How does a binder get a grip on a surface crowded with carboxylates? This site on an SMI1/KNR4 family protein combines acidic loops with greasy patches and a few basic side chains. Charged groups are comfortable in water, so burying one pays only if it finds a good partner, while nonpolar groups need a close fit.

The target sequence: MEDRIILKKSIEKYLEVLKQSGASAADTLDQGDPNSIREGIPFSEVDLTDELVNYFSMVNGYSYEKCDDLGVDDPDFAWGMYALSWDQARDQYSEISGIGGDENPDYWPKGFFPILYDGSGDFVLVNCLSDSITYGSVYDLSEGVGCNRISDSISAFLDASSVELEEGFRIFEDEETSVVPDVRAQLEKGREIFGETPYFLRMGKMDTQIIDWK

The starting design, a 94-residue helical minibinder: MTEFEKLAEELREELKEILESHPEEVRKQVTPQMLELKIERLEKRKELSDEQLAKKLRKIFMMLQYEVQKALYFYEEREERRFDREGGGRRRRR

A model of the two together, with the target as the first chain:
Amino acid sequence: MEDRIILKKSIEKYLEVLKQSGASAADTLDQGDPNSIREGIPFSEVDLTDELVNYFSMVNGYSYEKCDDLGVDDPDFAWGMYALSWDQARDQYSEISGIGGDENPDYWPKGFFPILYDGSGDFVLVNCLSDSITYGSVYDLSEGVGCNRISDSISAFLDASSVELEEGFRIFEDEETSVVPDVRAQLEKGREIFGETPYFLRMGKMDTQIIDWK
Amino acid sequence: MTEFEKLAEELREELKEILESHPEEVRKQVTPQMLELKIERLEKRKELSDEQLAKKLRKIFMMLQYEVQKALYFYEEREERRFDREGGGRRRRR
Repeated sequence: MEDRIILKKSIEKYLEVLKQSGASAADTLDQGDPNSIREGIPFSEVDLTDELVNYFSMVNGYSYEKCDDLGVDDPDFAWGMYALSWDQARDQYSEISGIGGDENPDYWPKGFFPILYDGSGDFVLVNCLSDSITYGSVYDLSEGVGCNRISDSISAFLDASSVELEEGFRIFEDEETSVVPDVRAQLEKGREIFGETPYFLRMGKMDTQIIDWK
Repeated sequence: MTEFEKLAEELREELKEILESHPEEVRKQVTPQMLELKIERLEKRKELSDEQLAKKLRKIFMMLQYEVQKALYFYEEREERRFDREGGGRRRRR
């Protein structure tokens, strides 16, 4: 109950910040039915969190009709990525999860469910393994690297992303596309506002994935 | 020649120049082949106009530039850590 209220406040704040930043994404979103989302999961290893179900009920990707009306396509929602609908996220999960096989099962771990996509191989995922010590945490999947934790919840991810936009570490150059003007400054600020999570820790090696969900 | 095709040619050359000025560790993270794959994926979007394709390619290129700078940031931080451990400019709080 309190978690739903917290997430709703984070989403409402983030959408207002998006609008104030000049982004169209906030005006393109669809909503989902939480009962259909809970009943629609065909993957036994995926135990959706209440936060994730509530997230998709409020942010269920974008409407093609609204995007056509506004003249945008795949508008940036967060971190240079567009929001996946529930249906799109299931399709992506079905196609790609576990892609490392037996040799690299931790690249996209089974049970990590996508919410954002950049259209080119990078995702934001949520850990849906109910036995994991980081159950419900938010991960970056970078092509060629694998998963690193960004934050402990979707609400924390959105709260920190709001600060990024409010303080100009990420800006919209038009209604569809965001940019990071100073990558070093943005990464250093991220350690403060997202925390010293694996994504924002100093990476001293080529293998930049820190496995922390086991 | 379309705007998309002209832009793709320009960005191929620009990426090559960017990568030539960066450490090998950065060049392992972002490669010309990554740009080619992204161009190929965009060409399959037959519903998009030439102007829309060019706009998306510009965004993709900005994302690659971000990845280059991110890779460079972590490479430089790693080199600073190695330097500090090897007795270089260790900082004191005094």

Nothing here was tested at the bench: the structures and every effect on binding are a model's predictions. Each mutant is built on and compared with the parent sequence, meaning the best design so far. Mutations always refer to binder residues.

What does E25L+K55N+K59L do, with one change in helix 2 and the others in the long helix 4?

Result: The mutant is a poorer predicted binder. K55 and K59 give up their salt bridges to target E176 and D76, although L59 still rests on target T177. Position 25 also leaves target M206. Weaker charge pairing is a plausible cause, but the mutations cannot be separated.

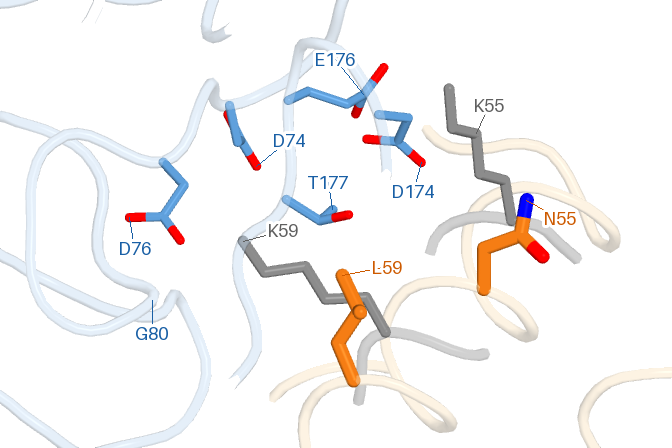
K59L and K55N near target D76, E176 and T177, with old side chains gray, new ones orange and target residues blue. Only one of the repeated predictions is pictured each time, with dashes for its possible hydrogen bonds; the discussion ignores those that don't recur across predictions.

How does K70L, further along helix 4, fare?

Result: Predicted binding is poorer. Lysine lies against target L187 and hydrogen-bonds to target Y199. Leucine keeps L187 and adds target V183 and G204, but cannot make that bond, which suggests the polar tip is worth more than the extra packing.

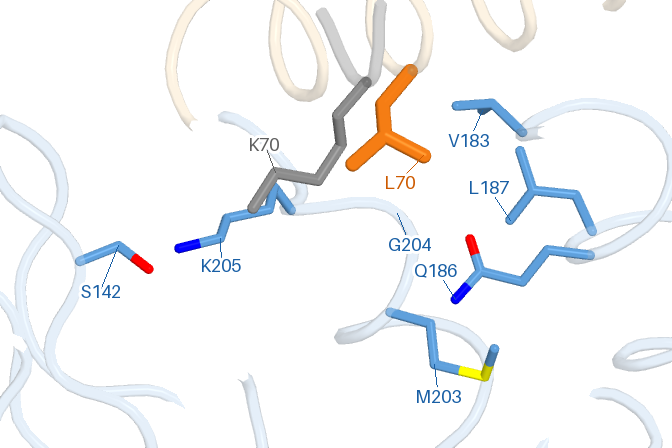
K70L beside target V183, L187 and G204.

What about K38Y+Y66F+E77D?

Result: This is a far poorer predicted binder. In the parent sequence, K38 on helix 3 hydrogen-bonds to the backbone of target S120, Y66 hydrogen-bonds to target Q186, and E77 pairs with target R191. The mutant cannot be placed reliably on the target, so there are no new contacts to interpret.

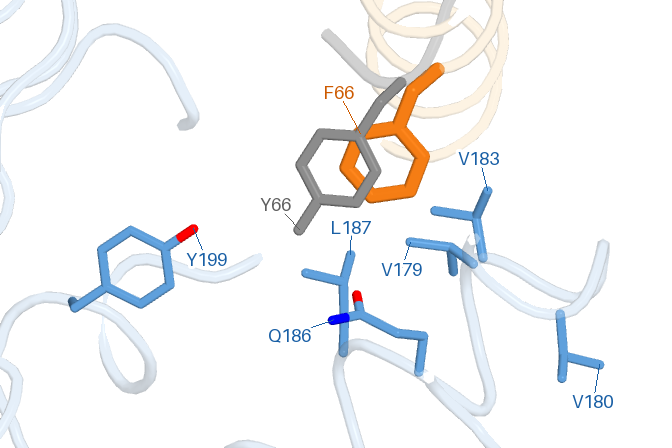
Y66F with target V180, V183 and Q186.

What happens with M63R, in the middle of helix 4?

Result: We get a better predicted binder, and it becomes the parent sequence. Methionine only grazes target G80 and D118. Arginine forms salt bridges with target D118 and D122, hydrogen-bonds to the backbone of target W79 and lies against target M81. Its long, positive side chain appears to satisfy acids that methionine leaves unpaired.

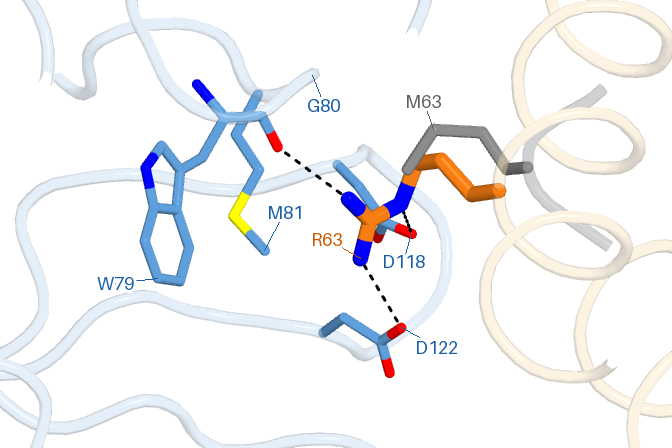
M63R among target W79, M81, D118 and D122.

How do K56R+A71P+Y73F work together?

Result: They make a poorer predicted binder. R56 exchanges salt bridges to target D73 and D74 for hydrogen bonds to the target backbone, and F73 keeps target L187 and E188 but slips off R184. P71 reaches target M206, though proline tends to disturb a helix. Any of these could contribute.

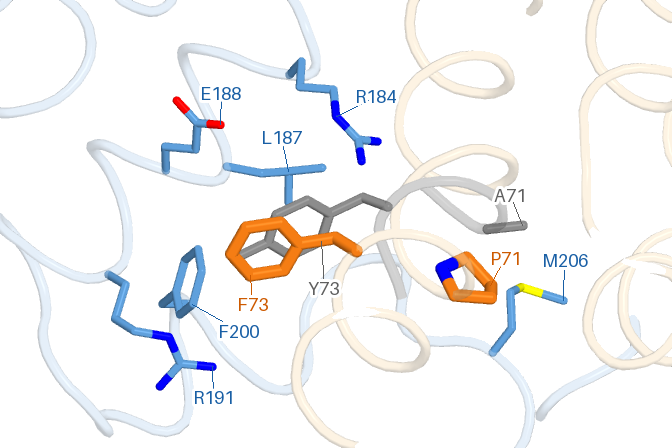
Y73F and A71P with target R184, L187, E188 and M206.

What is the effect of K38Y+R41N+R63Y?

Result: The mutant is a much poorer predicted binder. K38 and R63 had both paired with target D118 and D122, and R41 with target E143. Now the binder shifts, N41 finds no lasting partner, and the tyrosines end up by target M206. Stripping these positive charges probably removes what holds the binder against the acidic loops.

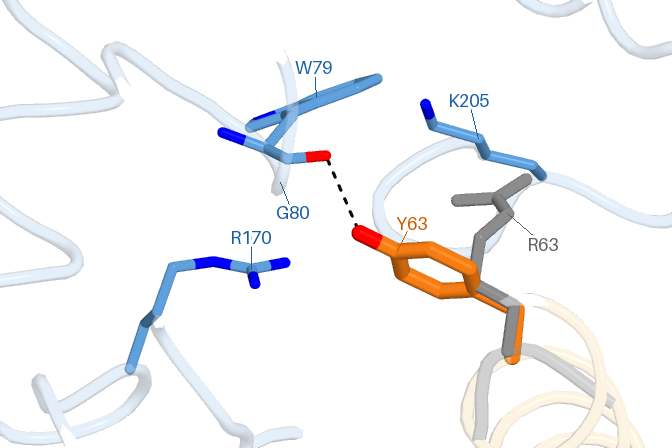
R63Y with target W79, G80, R170 and K205, the old binder laid onto the new pose.

And R41Q+R45Q+L48G, at the end of helix 3 and in the following loop?

Result: Here the predicted binder is poorer. Q41 still touches target S120 but loses arginine's backbone hydrogen bond there and its salt bridge to target E143. Q45 gains a hydrogen bond to the backbone of target G119, while G48 loses leucine's faint contact with target D73. The lost charge or a floppier loop may be responsible.

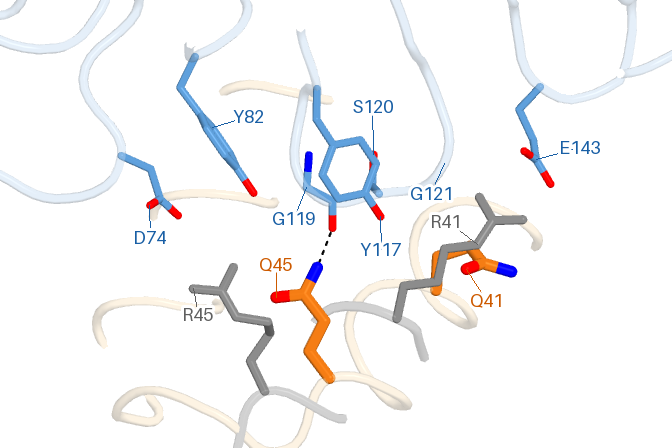
R41Q and R45Q near target G119, S120 and E143.

What does Y73S do?

Result: It is an equally good predicted binder, and the parent sequence stays. Tyrosine spreads over target R184, L187 and E188, whereas serine touches only R184. The contacts do not explain why losing the ring costs so little.

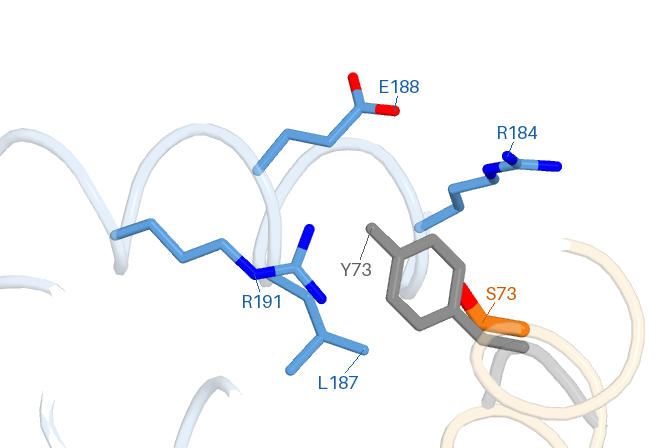
Y73S facing target R184, L187 and E188.

How about K28Q, in helix 2?

Result: Predicted binding is essentially unchanged, so the mutation is not kept. K28 leans on target K205 and hydrogen-bonds to it through the binder's backbone. Glutamine makes no lasting contact, suggesting that this one is dispensable.

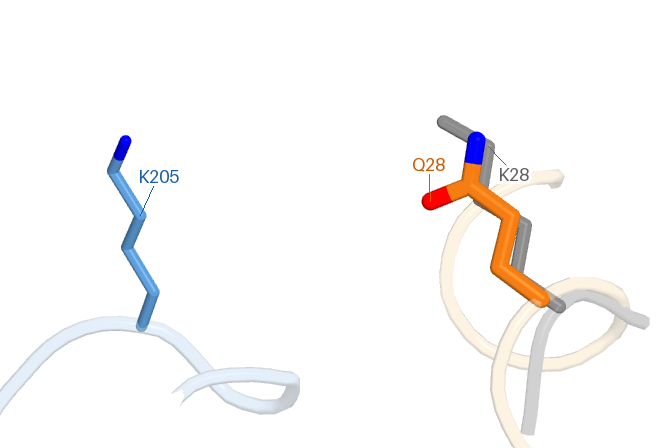
K28Q next to target K205.

What comes of K38F+I60F+R63Y?

Result: A poorer predicted binder emerges. The salt bridges from K38 and R63 to target D118 and D122 disappear, as does the contact of I60 with target S120. The binder docks differently, with its new rings along target E143, G144 and V145. Aromatic packing seems an inadequate substitute for charge pairing here.

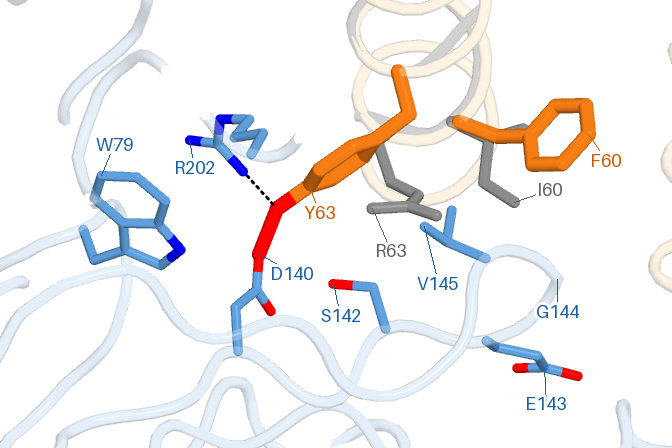
R63Y and I60F by target E143, G144 and V145, the old binder laid onto the new pose.

What does K59T change?

Result: The mutant is a comparable predicted binder and is set aside. Threonine keeps the contact with target T177 but loses the salt bridge to target D76 and hydrogen bonds to the target backbone. Binder K55 picks up target D174, which may compensate. The loss of K59's charge is thus unlikely to explain the first mutant by itself.

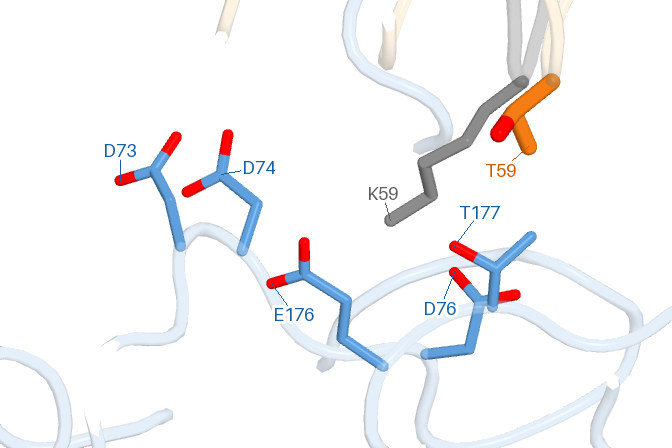
K59T near target D76, E176 and T177.

Where does K59R+K70A+R78Q land?

Result: It is a poorer predicted binder. R59 preserves the salt bridge to target D76, but A70 loses target L187 and Y199, and Q78 lets go of target M203. Given K70L, position 70 is a reasonable suspect, though it is not isolated here.

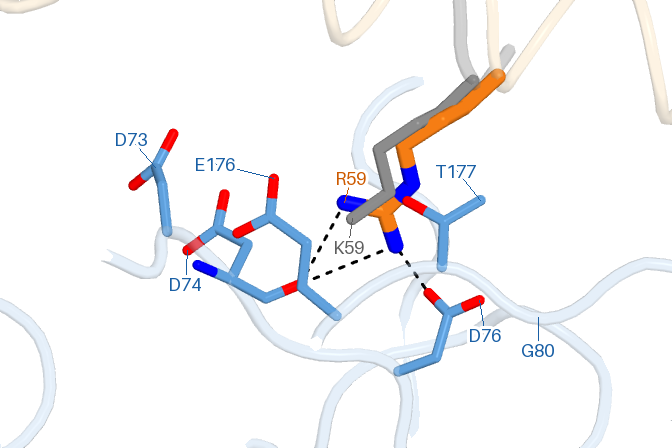
K59R with target D74, D76 and T177.

What about I60P+E67K+E76D, all in helix 4?

Result: Predicted binding is neither better nor poorer, and the parent sequence stands. E67 only brushes target S142 and V145, while K67 forms a salt bridge with target D122. P60 stays on target S120, and binder D76 still pairs with target R184. The new bridge might be offset by proline straining the helix.

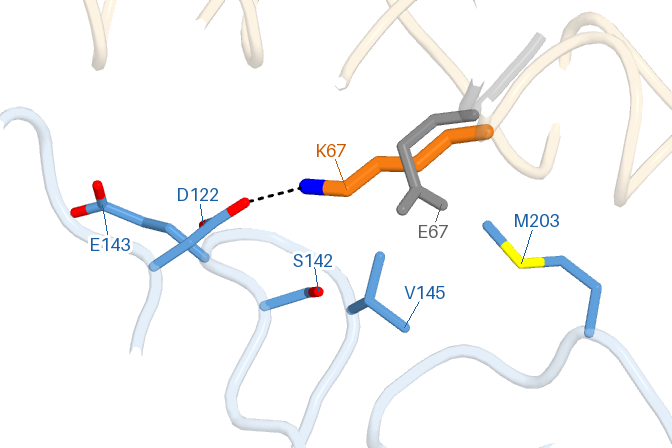
E67K near target D122, S142 and V145.

How does E67L+Y73F+E76D compare?

Result: This is a better predicted binder, and all three mutations pass into the parent sequence. L67 nestles against target V145 and M203, nonpolar neighbours that should suit it better than glutamate. F73 covers target R184, L187, E188 and R191, and binder D76 retains the bridge to R184. Leucine is a tempting explanation, since the other mutations have appeared without a gain, but it is never tried alone.

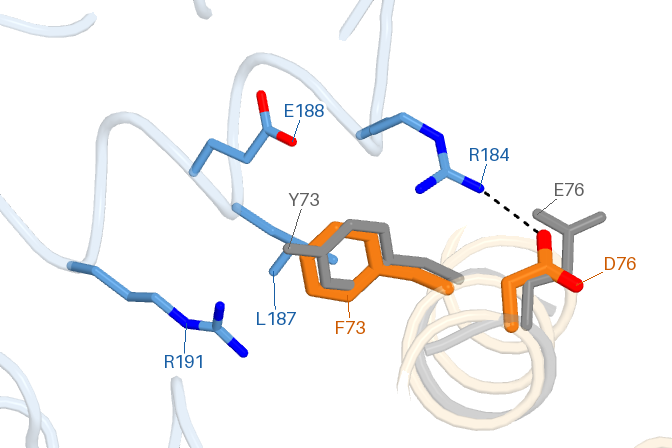
Y73F and E76D against target R184, L187, E188 and R191.

What follows from Q52R+K56I+Q69K?

Result: The mutant is a far poorer predicted binder. I56 loses lysine's salt bridges to target D73 and D74, and R52 recovers only the one to D73. K69 touches target V183 as glutamine did, while binder Q29 comes away from target M203 and K205. As with K56R, the loss may reflect disrupted pairing at position 56.

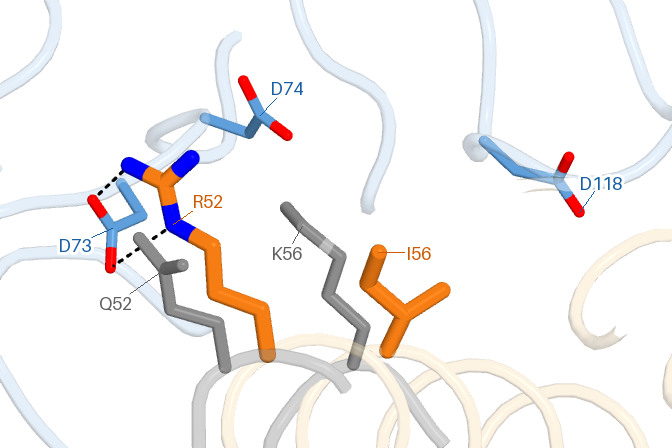
K56I and Q52R near target D73, D74 and D118.

What does K38Y do by itself?

Result: It yields a much poorer predicted binder. Lysine hydrogen-bonds to target S120 and forms a salt bridge with target D122. Tyrosine touches S120 and target E143 and hydrogen-bonds to D122, but carries no charge, and binder R63 loses its bond to the backbone of target W79. This spot appears to need a cation, consistent with every mutant that puts a ring here.

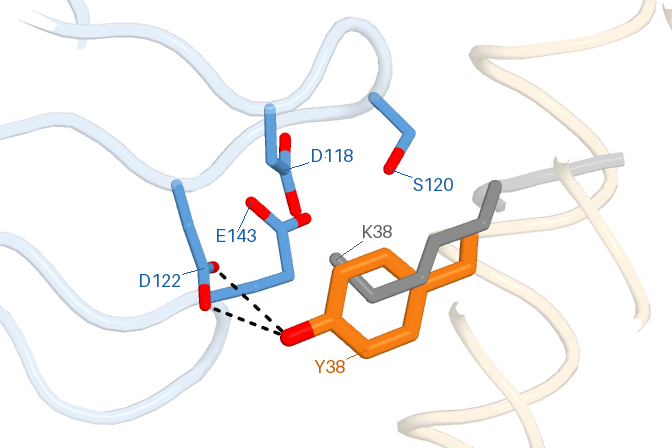
K38Y among target D118, S120, D122 and E143.

The best design overall is M63R+E67L+Y73F+E76D, a far better predicted binder than the start, with a confidently modelled interface.

Its sequence: MTEFEKLAEELREELKEILESHPEEVRKQVTPQMLELKIERLEKRKELSDEQLAKKLRKIFMRLQYLVQKALFFYDEREERRFDREGGGRRRRR

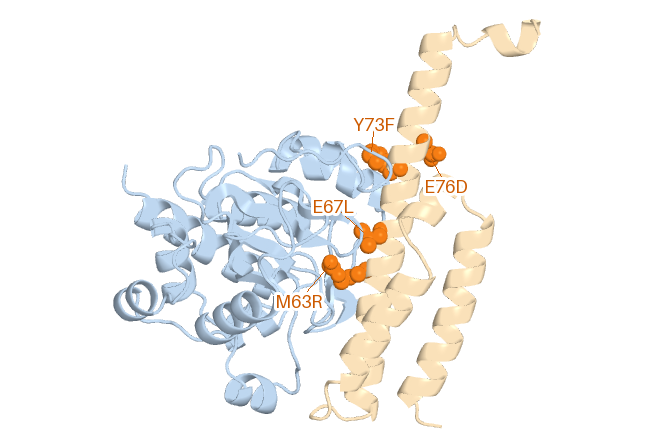
The final complex, with the target pale blue, the binder pale orange and side chains that differ from the start as orange spheres.

So what does this target want? The predictions favor positive side chains facing its acidic loops, most clearly binder K38 and R63 at target D118, S120 and D122. With less direct evidence, they also favor binder R41 at target E143 and binder K56 at target D73 and D74.

Along helix 4, the favored design sets a nonpolar L67 against target V145 and M203, and uses Y66 and K70 to combine packing with hydrogen bonds to target Q186 and Y199. Binder F74 lies over target F200 to M203, and the binder's acidic D76 and E77 meet target R184 and R191. Binder positions 28, 59 and 73 look more forgiving. The changes to avoid, by these predictions, are aromatic rings at 38 and probably 63, loss of the lysine at 70, and removal of several positive charges that face the acidic loops.